Researcher: The target is a bacterial HicB-like antitoxin domain protein: MKNYAVVYEWAGSNYSAYVPDIPGCVACGDTLQETEELIKEAIELYLEVLKEDGKPIPKPSTKVGQVAVMI

The starting binder is an antibody Fv: VH: QVQLVQSGAEVKKPGASVKVSCKGSGYDFSLYYLHWVRQAPGQRLEWIGEIIVLKGYAKYNQKFKGRVTLTVDISASTAYMELSSLRSEDTAVYYCARQAVIPRPNLDIWGQGTLVTVSS VL: DVVMTQSPLSLPVTPGEPASISCRSSQSVQLSNGDNLLNWYLQKPGQSPQLLIYGASNRASGVPDRFSGSGSGTDFTLKISRVEAEDVGVYYCMQMGDLPRTFGQGTKVEIK

This is the structural model for those sequences.
Amino acid sequence: MKNYAVVYEWAGSNYSAYVPDIPGCVACGDTLQETEELIKEAIELYLEVLKEDGKPIPKPSTKVGQVAVMI
Amino acid sequence: QVQLVQSGAEVKKPGASVKVSCKGSGYDFSLYYLHWVRQAPGQRLEWIGEIIVLKGYAKYNQKFKGRVTLTVDISASTAYMELSSLRSEDTAVYYCARQAVIPRPNLDIWGQGTLVTVSS
Amino acid sequence: DVVMTQSPLSLPVTPGEPASISCRSSQSVQLSNGDNLLNWYLQKPGQSPQLLIYGASNRASGVPDRFSGSGSGTDFTLKISRVEAEDVGVYYCMQMGDLPRTFGQGTKVEIK
Repeated sequence: MKNYAVVYEWAGSNYSAYVPDIPGCVACGDTLQETEELIKEAIELYLEVLKEDGKPIPKPSTKVGQVAVMI
Repeated sequence: QVQLVQSGAEVKKPGASVKVSCKGSGYDFSLYYLHWVRQAPGQRLEWIGEIIVLKGYAKYNQKFKGRVTLTVDISASTAYMELSSLRSEDTAVYYCARQAVIPRPNLDIWGQGTLVTVSS
Repeated sequence: DVVMTQSPLSLPVTPGEPASISCRSSQSVQLSNGDNLLNWYLQKPGQSPQLLIYGASNRASGVPDRFSGSGSGTDFTLKISRVEAEDVGVYYCMQMGDLPRTFGQGTKVEIK
């Protein structure tokens, strides 16, 4: 089991997601929850295609955090 | 060898429905998304929607307001687009296209197109 | 909807000369990681569209190196360094950064 970091962005009319450790793996959805489901599917499909092509699986190396600040 | 083959041309009257098929071969049909795109005579390409083949989950261009339905039959390696309440402005060539996610989202394989003519 | 605007809409070219096609989006199609979700397609006369460029600047498999893409954010360019007779057709840009997915008007390239 591997954990890939995912970044979610509001794209003006919906959400976009990308995976820092898997360049080009993206998804769009109308809600954050939908986008979370879609990016998971995109990751799984992407990794399956790499396996079929005999290519190495990208290693998860990115961590994402939040820092509370006073402004 | 990787290809998408669509059903033949259709002639319909206003108010009818049409269902266009798109059969994939030479690859694992369930590992890719499919898109539907149309082109009216002399007009630009217009995106209709996309479907995640493995899940059967579709997203639609809201311009079609529930007149379009995308489905798949994975066991037959075939996707379908049904467009209802046809109007004359729906006359177009309808394409299916496969979305490759690697290395970036793109439509790498296109069907041959299906002419749908709507006339009274 | 993200509006994609191409210029010129018609591009007569002399064989062997360069050609350049502009595509502008009404909002950024670039993710915060720098990826541009912008593709270019060629539709030759009587054929289905075919992929030329993905991610703004990457040539698809089998596409000659005389084709190149550049740009970011809202402004993109497709260049053909030396136009050949087989390059005639209509070129489309397409954004996949937002829903619905949208195409430019097309640029008709033809030999003069």

How does it sit?

Modeller: All structures and binding outcomes here are computational estimates, and none has been measured. H: and L: mark the antibody's heavy and light chains, unprefixed residues belong to the target, and numbering runs sequentially along each chain.

The heavy chain lies along an acidic helix, with H:Tyr33 against Leu45, H:Ile102 against Tyr46, and H:Lys59 forming salt bridges to Asp30 and Glu34. The light chain covers the neighbouring strands around Tyr18 and the loop from Ala11 to Asn14. Each round is compared with the best design so far, called the reference.

Researcher: What does H:L54R do in CDR-H2?

Modeller: It is predicted to boost binding and becomes the reference. H:Leu54 only grazes Glu41 and Leu45. Arginine rests against Leu45 and forms salt bridges with Glu41 and Glu44, so a long, positive side chain appears to suit this acidic helix face. Elsewhere, L:Leu37 gains contact with Val26.

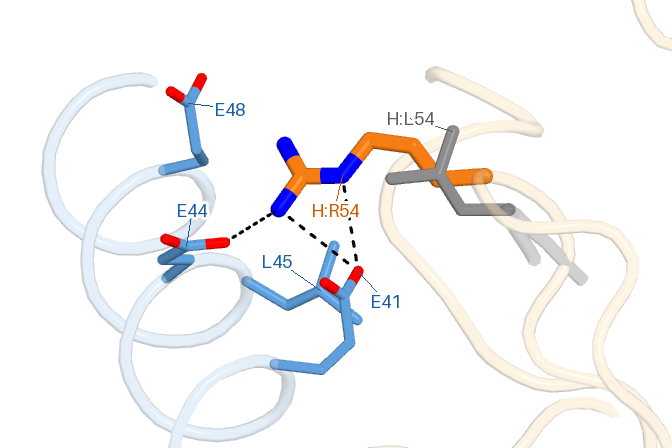
H:L54R beside Glu41, Glu44, Leu45 and Glu48, with the old side chain gray, the new one orange and target residues blue. In every panel, a dashed line is a polar contact in that particular model; the discussion ignores those that don't recur across predictions.

Researcher: What about L:S32I in CDR-L1 together with L:R101G in CDR-L3?

Modeller: Predicted affinity falls sharply, so the reference stays. L:Ser32 hydrogen-bonds to Glu9 and Tyr18, whereas isoleucine merely leans on them. Glycine also removes a faint contact between L:Arg101 and Cys28. The lost hydrogen bonds are a plausible cause, but the effects of the two replacements cannot be separated.

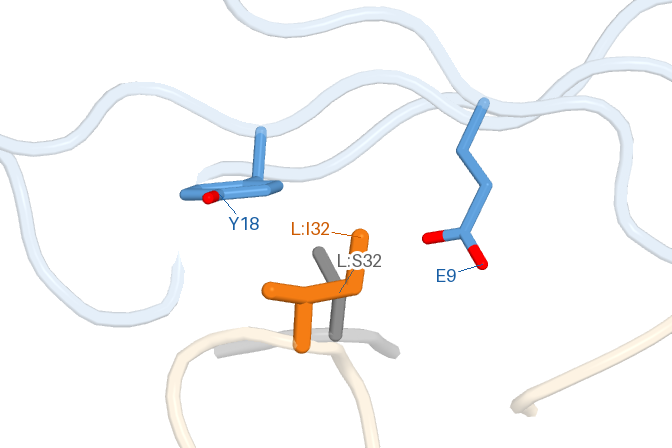
L:S32I with target residues Glu9 and Tyr18.

Researcher: And H:R54D combined with H:P105G in CDR-H3?

Modeller: The pair is expected to hurt and is not kept. Aspartate gives up the arginine's salt bridges and puts a negative charge near Glu41, while glycine loses the proline's contact with Val26. Either could contribute, and a new contact between H:Val101 and Val49 apparently does not compensate.

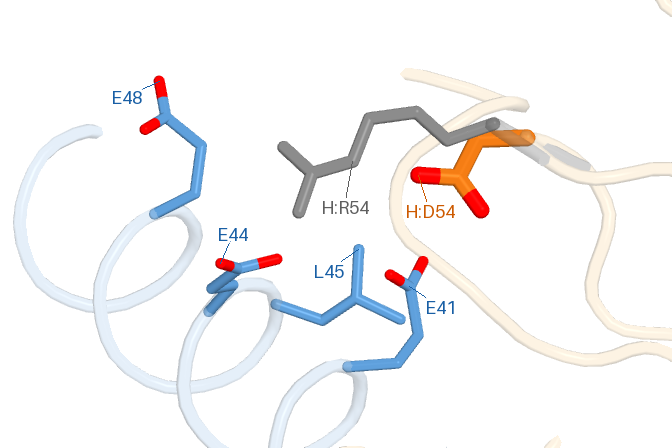
H:R54D beside Glu41, Glu44, Leu45 and Glu48.

Researcher: How does H:R54Y fare alone?

Modeller: It is predicted to diminish binding greatly, and arginine stays. Tyrosine still lies against Leu45, but the salt bridges to Glu41 and Glu44 vanish. Covering the leucine seems to be insufficient without the charge.

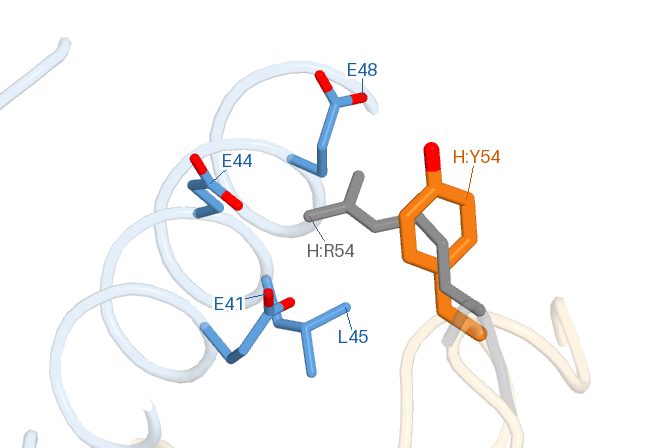
H:R54Y facing Glu41, Glu44, Leu45 and Glu48.

Researcher: What happens with L:D35S in CDR-L1?

Modeller: Predicted affinity is about the same, and the reference stands. The aspartate only brushes Gly24 and Val26, and serine has no lasting contact, so there is probably little to lose here.

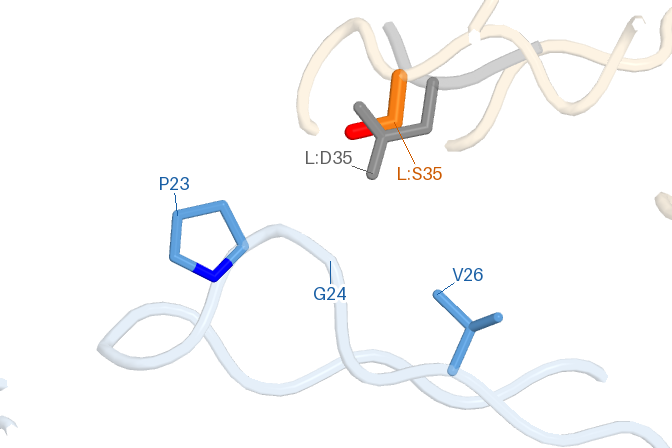
L:D35S near Pro23, Gly24 and Val26.

Researcher: And H:R54S?

Modeller: That replacement is expected to hurt, so it is set aside. Serine hydrogen-bonds to Glu41, but lacks the salt bridges and the contact with Leu45. A short, neutral side chain seems a poor substitute for arginine's reach and charge.

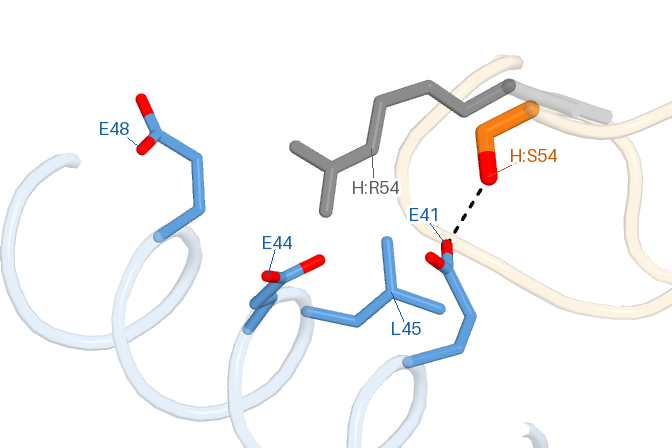
H:R54S with Glu41, Glu44, Leu45 and Glu48.

Researcher: What about H:I52Y, also in CDR-H2?

Modeller: Predicted affinity falls steeply, and the reference keeps isoleucine. H:Ile52 sits against Glu41. The tyrosine variant cannot be placed reliably on the target, so its contacts are unknown. The ring may be too bulky for the space, but that is conjecture.

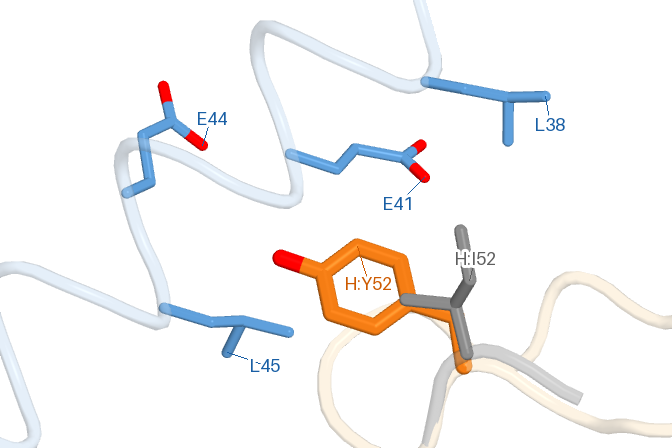
H:I52Y near Leu38, Glu41, Glu44 and Leu45.

Researcher: How about H:L31R in CDR-H1 with L:N33I in CDR-L1?

Modeller: Together they are predicted to diminish binding, and neither is carried forward. H:Leu31 rests on Glu48, and arginine trades that for a salt bridge with Glu52. L:Ile33 retains the asparagine's contact with Tyr18 and adds Pro20. These new contacts look reasonable, and this round alone cannot show which replacement is responsible.

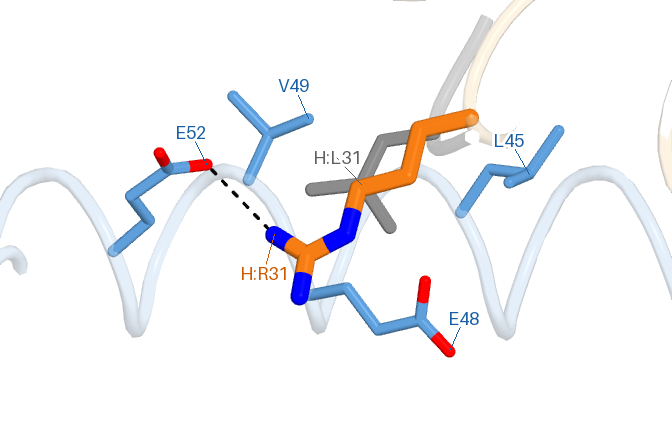
H:L31R beside Leu45, Glu48, Val49 and Glu52.

Researcher: What do L:G97L and L:D98H do together in CDR-L3?

Modeller: Predicted affinity rises markedly, making this the new reference. L:Leu97 preserves the glycine's backbone hydrogen bond to Asn14 and adds contact with Ala11. L:His98 also meets Ala11 and keeps a hydrogen bond to Ser13, though it loses the aspartate's contacts with Asn14. Next door, L:Leu99 gains a backbone hydrogen bond to Asn14 and packing against Asn14 and Gly29. A closer fit around this target loop probably explains the gain, which belongs to the pair.

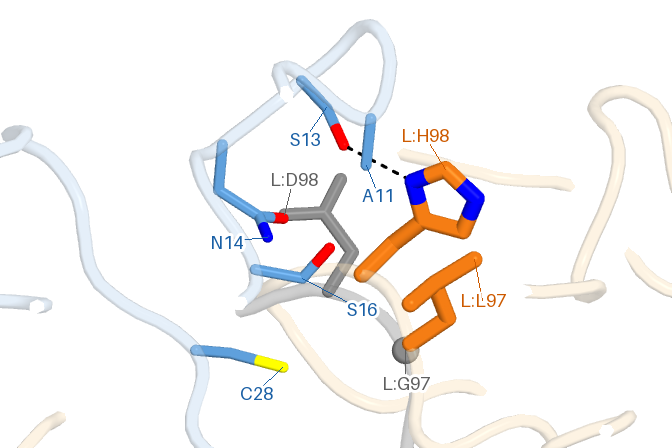
L:G97L and L:D98H with Ala11, Ser13, Asn14, Ser16 and Cys28.

Researcher: And H:I102A in CDR-H3?

Modeller: It is expected to make little difference, so isoleucine remains. H:Ile102 touches Tyr46, Val49 and Leu50, while alanine reaches only Tyr46. The contacts do not explain why losing that hydrophobic packing is tolerated.

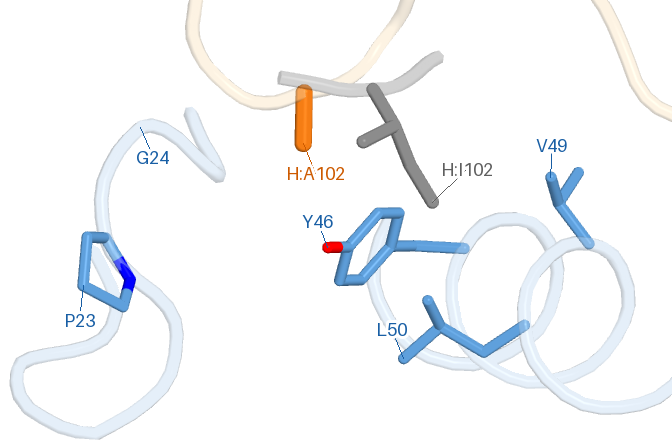
H:I102A near Pro23, Gly24, Tyr46, Val49 and Leu50.

Researcher: What does H:L31A do?

Modeller: It is predicted to diminish binding and is dropped. Leucine covers Glu48 and Val49, whereas alanine just skims Leu45, suggesting that the larger nonpolar side chain matters. Other contacts shift too: H:Val101 moves from Tyr46 to Leu45, H:Tyr57 gains packing against Glu34, L:Leu97 leaves Ala11, and L:His98 loses its hydrogen bond to Ser13. The cost may therefore not be wholly local.

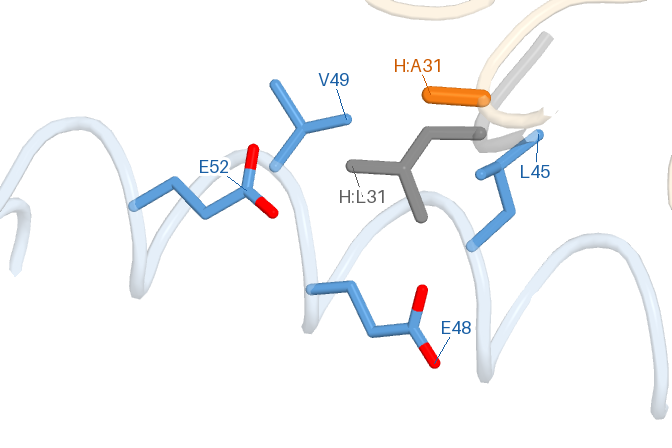
H:L31A with Leu45, Glu48, Val49 and Glu52.

Researcher: How does H:P103E in CDR-H3 fare?

Modeller: It is expected to help and joins the reference. Proline lightly touches Pro23, Gly24 and Tyr46, and glutamate only grazes Gly24, so its own contacts do not explain the gain. Elsewhere, H:Ile102 gains a backbone hydrogen bond to Tyr46, H:Val101 meets Leu45, and H:Tyr32 meets Val49. Removing the rigid proline may let the loop settle against the helix.

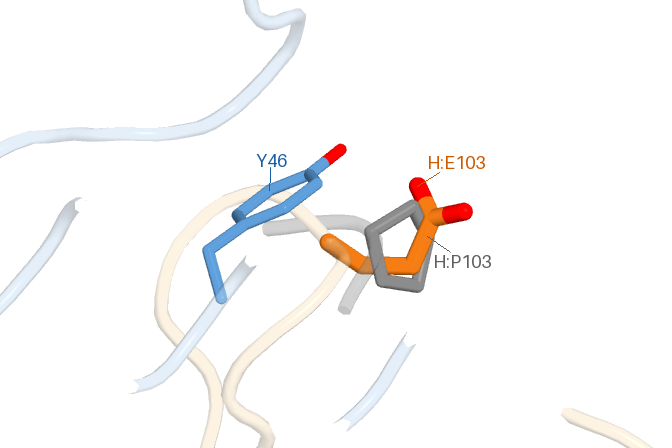
H:P103E with target residue Tyr46.

Researcher: What about L:N33M?

Modeller: Predicted binding hardly moves, and the reference is unchanged. Methionine lies against Tyr18 as asparagine does, so this contact does not seem to require a polar side chain.

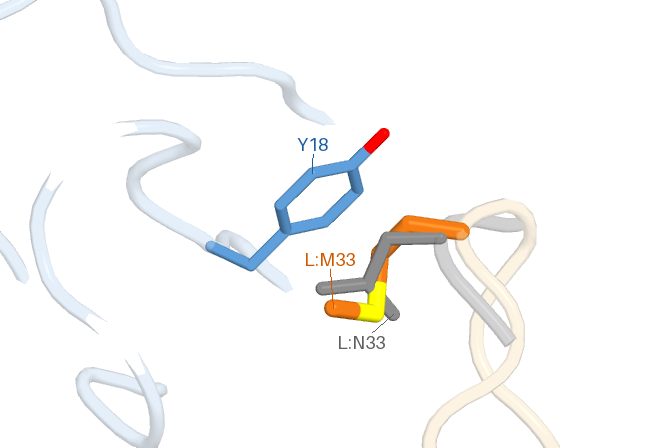
L:N33M beside Tyr18.

Researcher: And H:I102E?

Modeller: Predicted affinity stays level, so it is not adopted. Glutamate keeps the backbone hydrogen bond to Tyr46 and the packing against Tyr46, Val49 and Leu50. It adds a salt bridge to Lys55 but approaches the negative Asp53, and those effects may cancel. H:Arg104 also gains contact with Gly24.

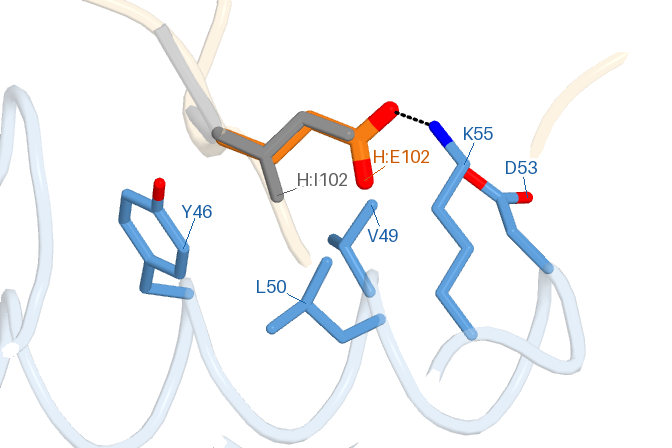
H:I102E with Tyr46, Val49, Leu50, Asp53 and Lys55.

Researcher: What does L:N33I do by itself?

Modeller: It is expected neither to help nor to hurt, and asparagine stays. Both side chains rest on Tyr18. This points to H:L31R as the likelier cause of the loss when the two are paired, although the reference differs between those rounds.

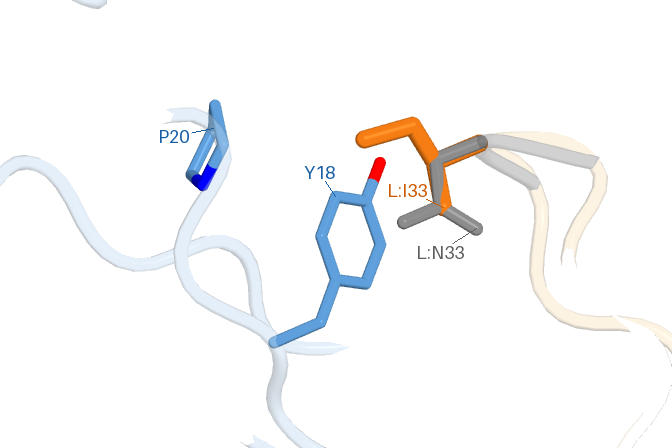
L:N33I near Tyr18 and Pro20.

Researcher: Which variant ranks highest overall?

Modeller: The one carrying H:L54R, H:P103E, L:G97L and L:D98H. It is predicted to bind far better than the start, and its interface is modelled with confidence: VH: QVQLVQSGAEVKKPGASVKVSCKGSGYDFSLYYLHWVRQAPGQRLEWIGEIIVRKGYAKYNQKFKGRVTLTVDISASTAYMELSSLRSEDTAVYYCARQAVIERPNLDIWGQGTLVTVSS VL: DVVMTQSPLSLPVTPGEPASISCRSSQSVQLSNGDNLLNWYLQKPGQSPQLLIYGASNRASGVPDRFSGSGSGTDFTLKISRVEAEDVGVYYCMQMLHLPRTFGQGTKVEIK

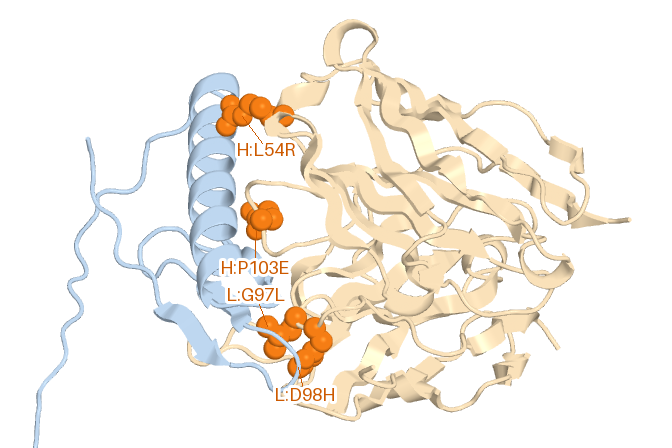
The final complex, with the target pale blue, the binder pale orange and side chains that differ from the start as orange spheres.

Researcher: What does this target want from a binder?

Modeller: The predictions favor positive charge along the acidic helix, most clearly at H:Arg54, which in the final design pairs with Glu41 and Glu48 while covering Leu45. H:Lys55 and H:Lys59 also form salt bridges, though no round varies them. Farther along, the predictions favor a sizeable nonpolar side chain at H:Leu31 and a CDR-H3 lying close to Leu45, Tyr46 and Val49, with H:Glu103 preferred over proline. On the light chain, they favor L:Leu97 and L:His98 together against the loop around Ala11, and probably a small hydrogen-bonding residue at L:Ser32.

H:Ile102, L:Asn33 and L:Asp35 tolerate the single replacements tried, without predicted gain. The predictions argue against removing the charge of H:Arg54, shrinking H:Leu31 or putting tyrosine in place of H:Ile52. Less certainly, because the evidence comes from paired replacements, they also disfavor arginine in place of H:Leu31 and glycine in place of H:Pro105 or L:Arg101.